# Reading a nanobody interface, side chain by side chain

The target is an invasion associated locus B family protein from Rhizobiaceae.

Target sequence: MKIVISSFAIALLTASASSAQPSLVKQFDDWNVLSYPSNGKDVCYVLTMPTRSEPANVDHGSNYFIVAPATRGQAKYDPQARFGYQLKSGSRVRLDVGDKTFWLFTKGDSAWMQNAAREPELVGALRAGAEMLLKATSQRGTNTTYSFSLAGVTAALKKLDDCR

Starting nanobody binder, numbered sequentially: QVQLQESGGGLVQAGGSLRLSCAVSGIIFSSANMYWYRQAPGKQRELVAIIYRSGYTLYADSAKGRFTISRDNTKNTVYLQMDNLKPEDTAVYYCNARRLRSTYWGQGTQVTVSS

Folding the sequences together gives this model.
């Protein structure tokens, strides 16, 4: 009769979610500069949350706009919108800043500039403006509108450029 | 009138815990973003944590992993749970509320962490 005691090799992987969280570096009015570790270095981005969300009587989740450093191409920045819900497949997100309109393509709960060549024009409009409107369509077909303050964006972008 | 009243400060030994509360009146709390700041003697006031009206949270590096911001919209109250406290956490802690273009401050609550 052989007694075989199987080795207990239970490797419990503990996710260290708190160490992967971004850190607040600095706040400029309505814009935050955040950093997170990536590939042995700190990567910064700027983030703002809406001042108003429409329709008023629904749960929007967390929606925000970010500007990150661009990782490829000729653009300096990578503006993005993030949504607390899935976007309608094939839809576009409209971004209005002053009298200018920019279009973002969608994937899942996120949106990026459809025409990256317009990045300098968008960032210029952000620096010059007071408010921007973001309009999206949810997967269920709900049309949403988010207002964002641009107070502090110029100082936040300057800090982003200096972030190491 | 808008009022923010902090409580829960006090003296605690290093390694201990405190829970700060900030009760808010005079504004629609569920539509406000809530902030904890602190100011140590001789230092500039610094942002510790944010909780947006959506529930989204952000933390300063000094707070990550030790502090937890939360809100209860039924009690119009924001909390800061502070664990594993260190002497360098000694400061006056301020509650701050922002709604649209308006900013409101509490009076502050003293937290003292002894070695």

All structures and binding outcomes here are computer predictions, not measurements.

## CDR2 and its neighbors

The first trial, p.Tyr35Arg/p.Tyr59Phe, comes out about level with the start and is not kept. In CDR1, Tyr35 only grazes target Gln27, whereas Arg35 hydrogen-bonds to it and to the backbone of target Asp29. In CDR2, Phe59 preserves a main-chain hydrogen bond with target Leu24. Losses elsewhere may offset the gains: binder Arg98 gives up its bond to Asp29, and binder Ser54 and Tyr56 stop packing against target Ser62 and Tyr64, respectively.

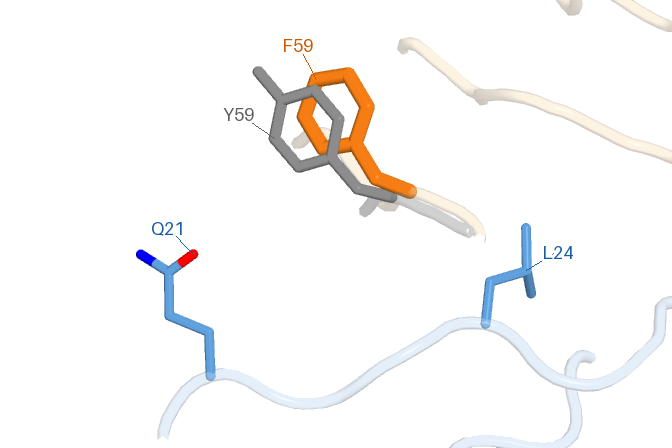
The p.Tyr59Phe replacement near target Gln21 and Leu24, with the old side chain gray, the new one orange and target residues blue. Dashes in these pictures mark polar contacts in a single prediction; a bond that most other predictions lack is treated as absent in the text.

The replacement p.Arg53Tyr is disfavored by the calculation. Arginine hydrogen-bonds to the backbone of target Pro50; tyrosine rests against that proline and bonds to target Ser53. Binder Ser54 also loses its packing with target Ser62, and the new contacts apparently do not compensate.

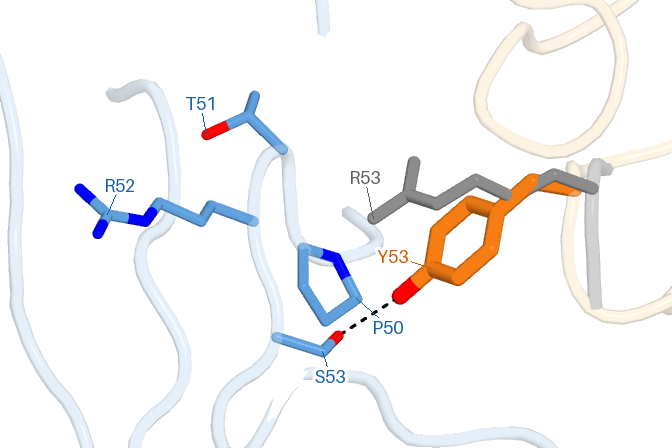
The p.Arg53Tyr replacement beside target Pro50 through Ser53.

With p.Tyr52Val, the design is far less likely to bind, by the model. Tyr52 hydrogen-bonds to target Asn32 and lies against target Met49, while the variant cannot be placed reliably. Valine has no hydroxyl and is probably too short to fill the same space.

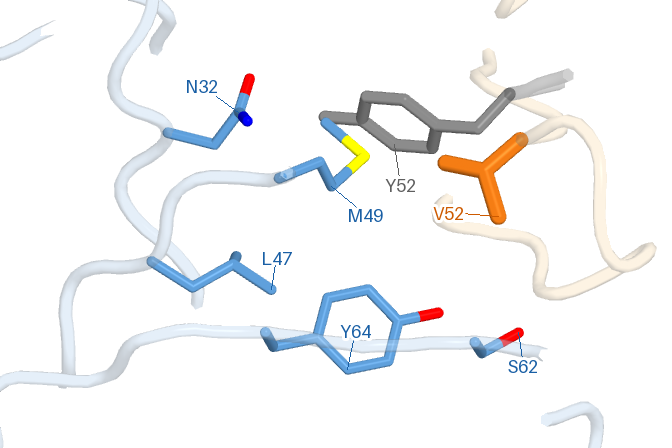
The p.Tyr52Val replacement near target Asn32 and Met49.

Next, p.Tyr56His comes out far behind in the prediction. Tyr56 nestles among target Leu47, Met49, Ser62 and Tyr64, a largely hydrophobic patch. No dependable complex emerges with histidine, whose smaller, more polar ring may cover that surface poorly.

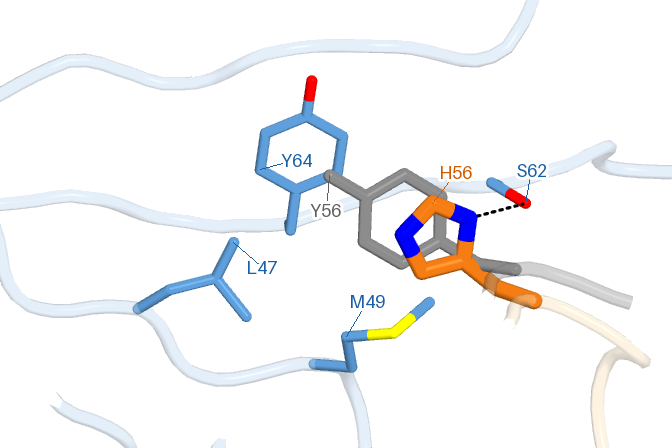
The p.Tyr56His replacement among target Leu47, Met49, Ser62 and Tyr64.

The calculation disfavors p.Tyr59Asp. Both residues make the same main-chain bond with target Leu24, so the contacts do not explain the drop. One possibility is that a ring supports this part of the binder better than a short, charged side chain.

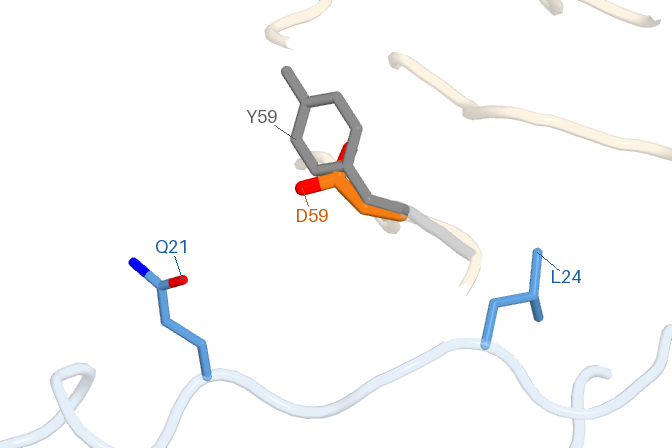
The p.Tyr59Asp replacement near target Gln21 and Leu24.

By the model, p.Tyr56Lys makes binding much less likely. The ring's packing around target Leu47 and Met49 gives way to an uncertain arrangement. Lysine is long, but it offers no flat face and would bring a charge into greasy surroundings.

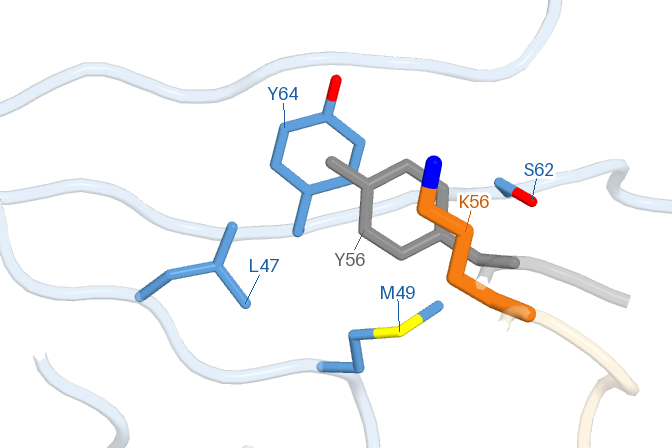
The p.Tyr56Lys replacement among target Leu47, Met49, Ser62 and Tyr64.

At the same position, p.Tyr56Ser is strongly disfavored by the calculation. Again the model finds no trustworthy placement. Serine retains a hydroxyl but discards the ring, suggesting that the ring is what this target patch needs.

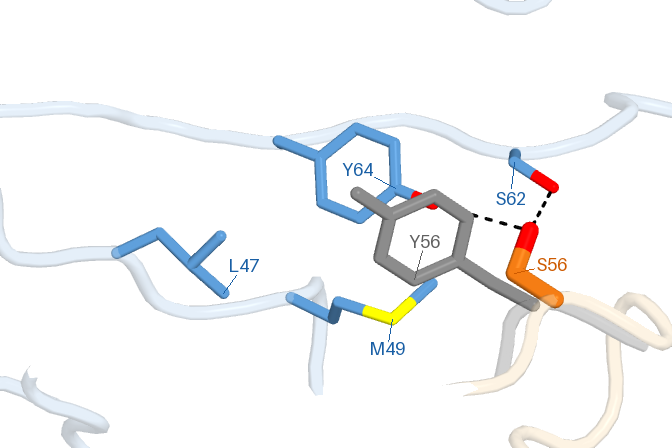
The p.Tyr56Ser replacement among target Leu47, Met49, Ser62 and Tyr64.

## The arginines of CDR3 and CDR2

In CDR3, p.Arg98Asn falls behind in the prediction. Arg98 hydrogen-bonds to target Gln27 and the backbone of target Asp29, while Asn98 makes no lasting contact. Asparagine is shorter and neutral, so lost reach or lost charge could be responsible.

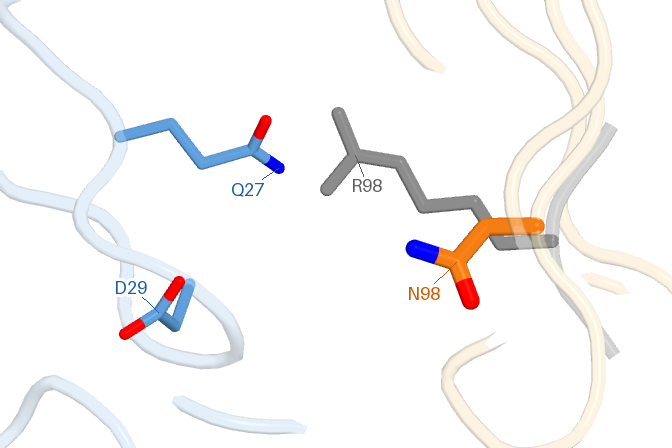
The p.Arg98Asn replacement near target Gln27 and Asp29.

The replacement p.Arg53Phe leaves the prediction essentially unchanged, and the start remains the best design so far. Packing against target Pro50 and Thr51 seems to stand in for arginine's backbone bond. Binder Ser54 loses its packing with target Ser62 just as it does with Tyr53, so that loss cannot explain why the two rings fare differently.

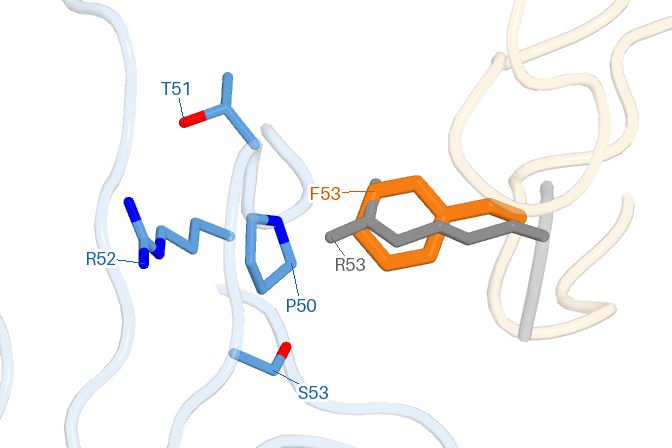
The p.Arg53Phe replacement beside target Pro50 through Ser53.

## Around target Asn32 and Leu34

The pair p.Tyr52Leu/p.Tyr59Val comes out far behind in the prediction. The complex is too uncertain to show whether position 52 still meets target Met49 or position 59 still bonds to target Leu24. Leucine cannot reproduce tyrosine's bond to target Asn32, a plausible cause, though either replacement could contribute.

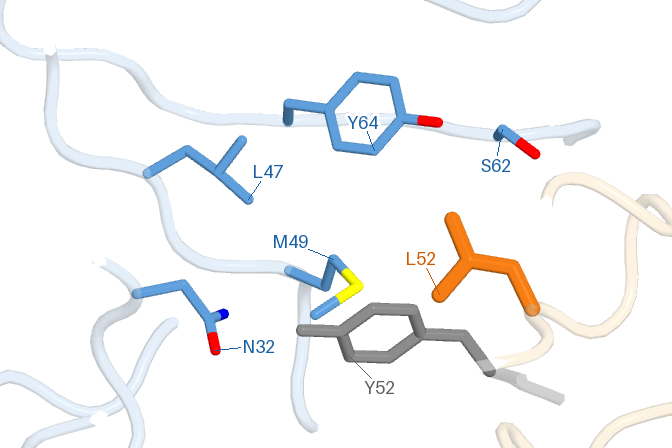
The p.Tyr52Leu replacement near target Asn32 and Met49.

The calculation heavily disfavors p.Tyr35Ile/p.Tyr52Phe. Ile35, like the tyrosine before it, only brushes target Gln27. Phe52 keeps the packing against target Met49 but loses the bond to target Asn32. This points toward the Tyr52 hydroxyl, although the paired change prevents a firm assignment.

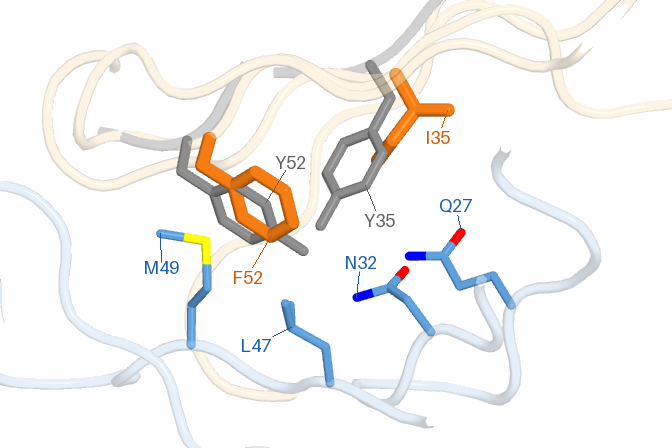
The p.Tyr35Ile/p.Tyr52Phe pair with target Gln27, Asn32, Leu47 and Met49.

A design carrying p.Tyr52Leu/p.Leu58Val is much less likely to bind, by the model. Originally Leu58 touches target Leu34 while Tyr52 engages target Asn32 and Met49; afterward, no convincing fit is found. Shrinking both side chains may leave gaps, but their effects cannot be separated.

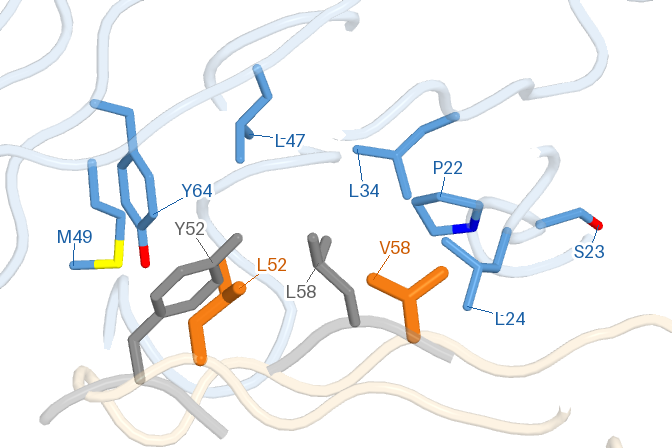
The p.Tyr52Leu/p.Leu58Val pair near target Leu24, Leu34 and Met49.

Alone, p.Leu58Trp lands far behind in the prediction. A leucine-to-leucine contact with target Leu34 is exchanged for an unresolved binding geometry. Tryptophan is also hydrophobic, so its bulk is the likelier problem.

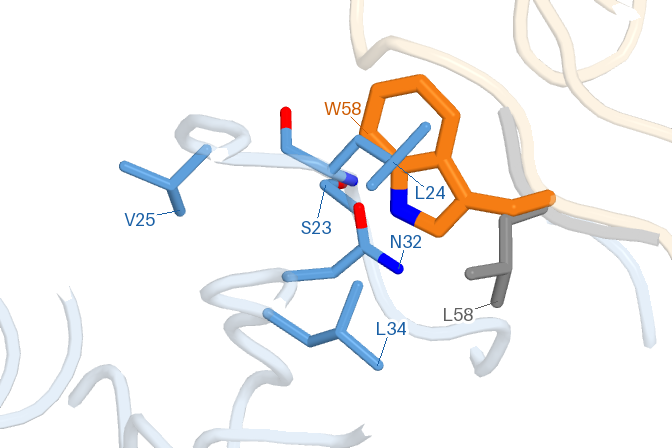
The p.Leu58Trp variant laid onto the earlier design's pose, near target Leu24, Asn32 and Leu34.

## Facing target Gln27 and Pro50

The replacement p.Arg98Lys is favored by the calculation and gives the best design so far, on which the next trials build. The contacts do not explain the gain: Lys98 loses arginine's bonds to target Gln27 and Asp29 without finding a stable partner, and binder Tyr37 also loses its bond to Gln27. Since neutral asparagine is disfavored here, retaining positive charge may matter.

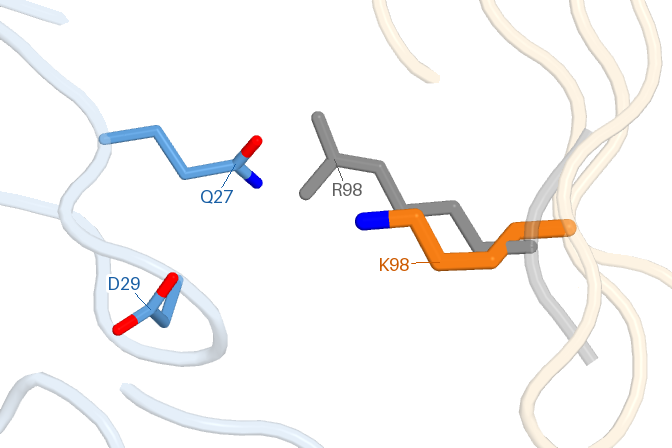
The p.Arg98Lys replacement near target Gln27 and Asp29.

On this background, p.Arg53Leu is far less likely to bind, by the model. Arginine's bond to the target Pro50 backbone disappears, and leucine establishes nothing persistent in return. Both aromatic replacements do touch the target, which may be why they cost less.

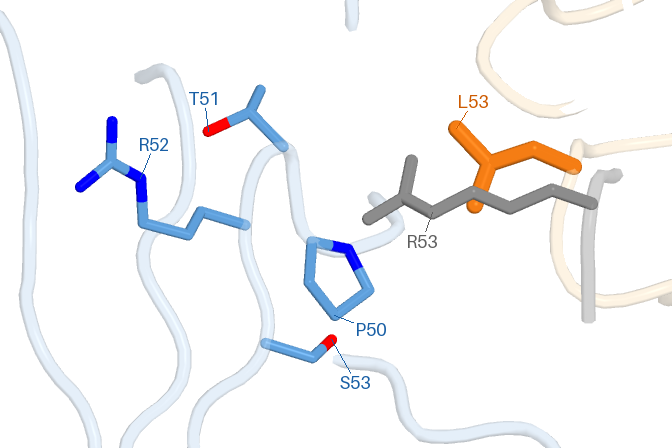
The p.Arg53Leu replacement beside target Pro50 through Ser53.

## The target Met49 patch and CDR1

The pair p.Ser54Tyr/p.Tyr56Trp is strongly disfavored by the calculation. Ser54 sits against target Ser62 and hydrogen-bonds to it, next to the patch covered by Tyr56. With both enlarged, the model cannot settle on a complex. Crowding from either is a reasonable guess.

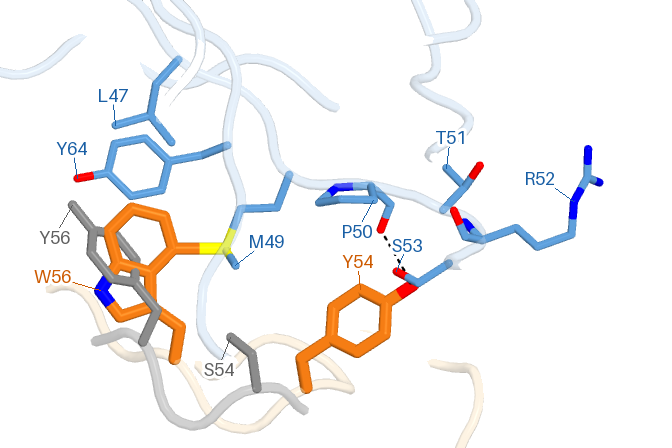
The p.Ser54Tyr/p.Tyr56Trp pair near target Leu47, Met49, Pro50 and Tyr64.

With p.Ile28Thr/p.Tyr56Phe, the design comes out ahead in the prediction, and both replacements join Lys98 in the best design so far. Binder position 28 has no consistent target contact before or after. Phe56 meets target Leu47, Met49, Ser62 and Tyr64 just as tyrosine does, so this packing needs no hydroxyl. A less polar ring may suit the patch, but Thr28 could also account for the gain.

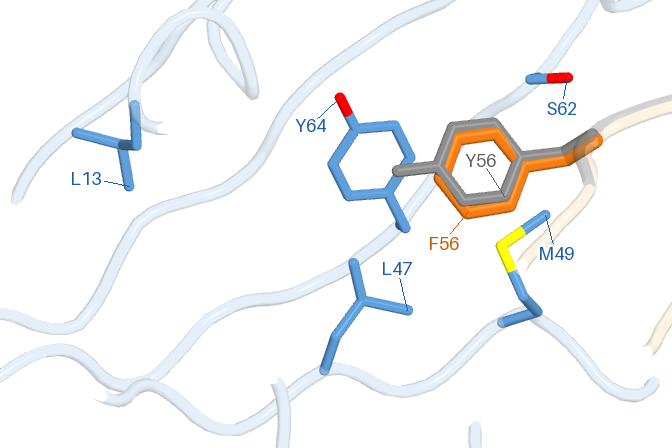
The p.Tyr56Phe replacement among target Leu47, Met49, Ser62 and Tyr64.

Adding p.Asn33Asp makes binding more likely, by the model, and it is kept. Neither asparagine nor aspartate holds a contact with the target, but nearby binder Tyr35 gains a hydrogen bond to target Gln27. The benefit may therefore be indirect, through the positioning of CDR1.

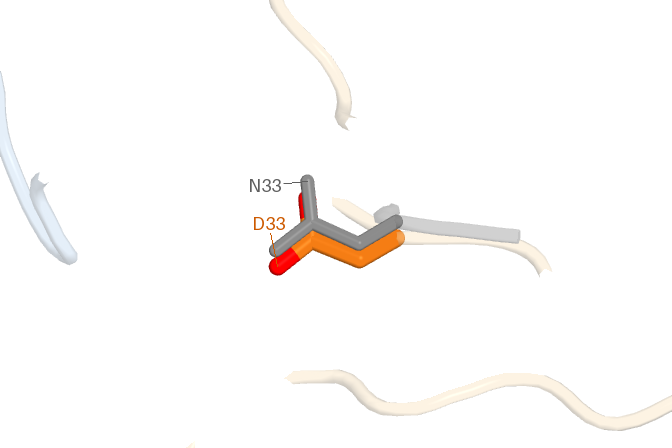
The p.Asn33Asp replacement, with no target residue close enough to draw.

## The whole interface

The best design overall carries p.Ile28Thr/p.Asn33Asp/p.Tyr56Phe/p.Arg98Lys. It comes out far ahead of the start in the prediction, with a confidently modelled interface.

Final sequence: QVQLQESGGGLVQAGGSLRLSCAVSGITFSSADMYWYRQAPGKQRELVAIIYRSGFTLYADSAKGRFTISRDNTKNTVYLQMDNLKPEDTAVYYCNAKRLRSTYWGQGTQVTVSS

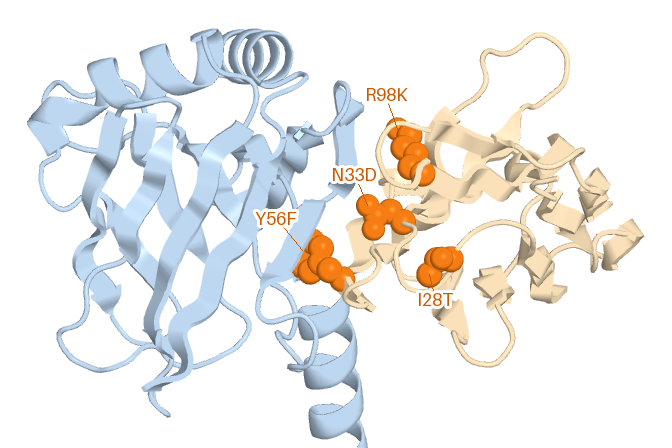
The final complex, with the target pale blue, the binder pale orange and side chains that differ from the start as orange spheres.

The predictions favor an interface carried mainly by CDR2. Binder position 56 suits a six-membered aromatic ring against target Leu47, Met49, Ser62 and Tyr64. Position 52 suits tyrosine, which combines packing against target Met49 with a bond to target Asn32. Leucine at 58 fits against target Leu24, Asn32 and Leu34, and small Ser54 bonds to target Ser62. Arg53 reaches the target backbone, now at Thr51; phenylalanine is the only tested alternative that holds level.

Around this core, binder Leu47 and Ile50 cover target Leu24, Tyr59 pairs with its backbone, and binder Asp61 and Lys64 bond to target Ser23. Toward target Gln27, the calculation prefers lysine at binder position 98 and aspartate at 33. In the final complex, both Lys98 and Tyr35 hydrogen-bond to that glutamine.

The predictions argue against small, charged or more polar residues at binder position 56, giving up tyrosine at 52, tryptophan at 58, leucine or tyrosine at 53, aspartate at 59, asparagine at 98, and enlarging 54 and 56 together.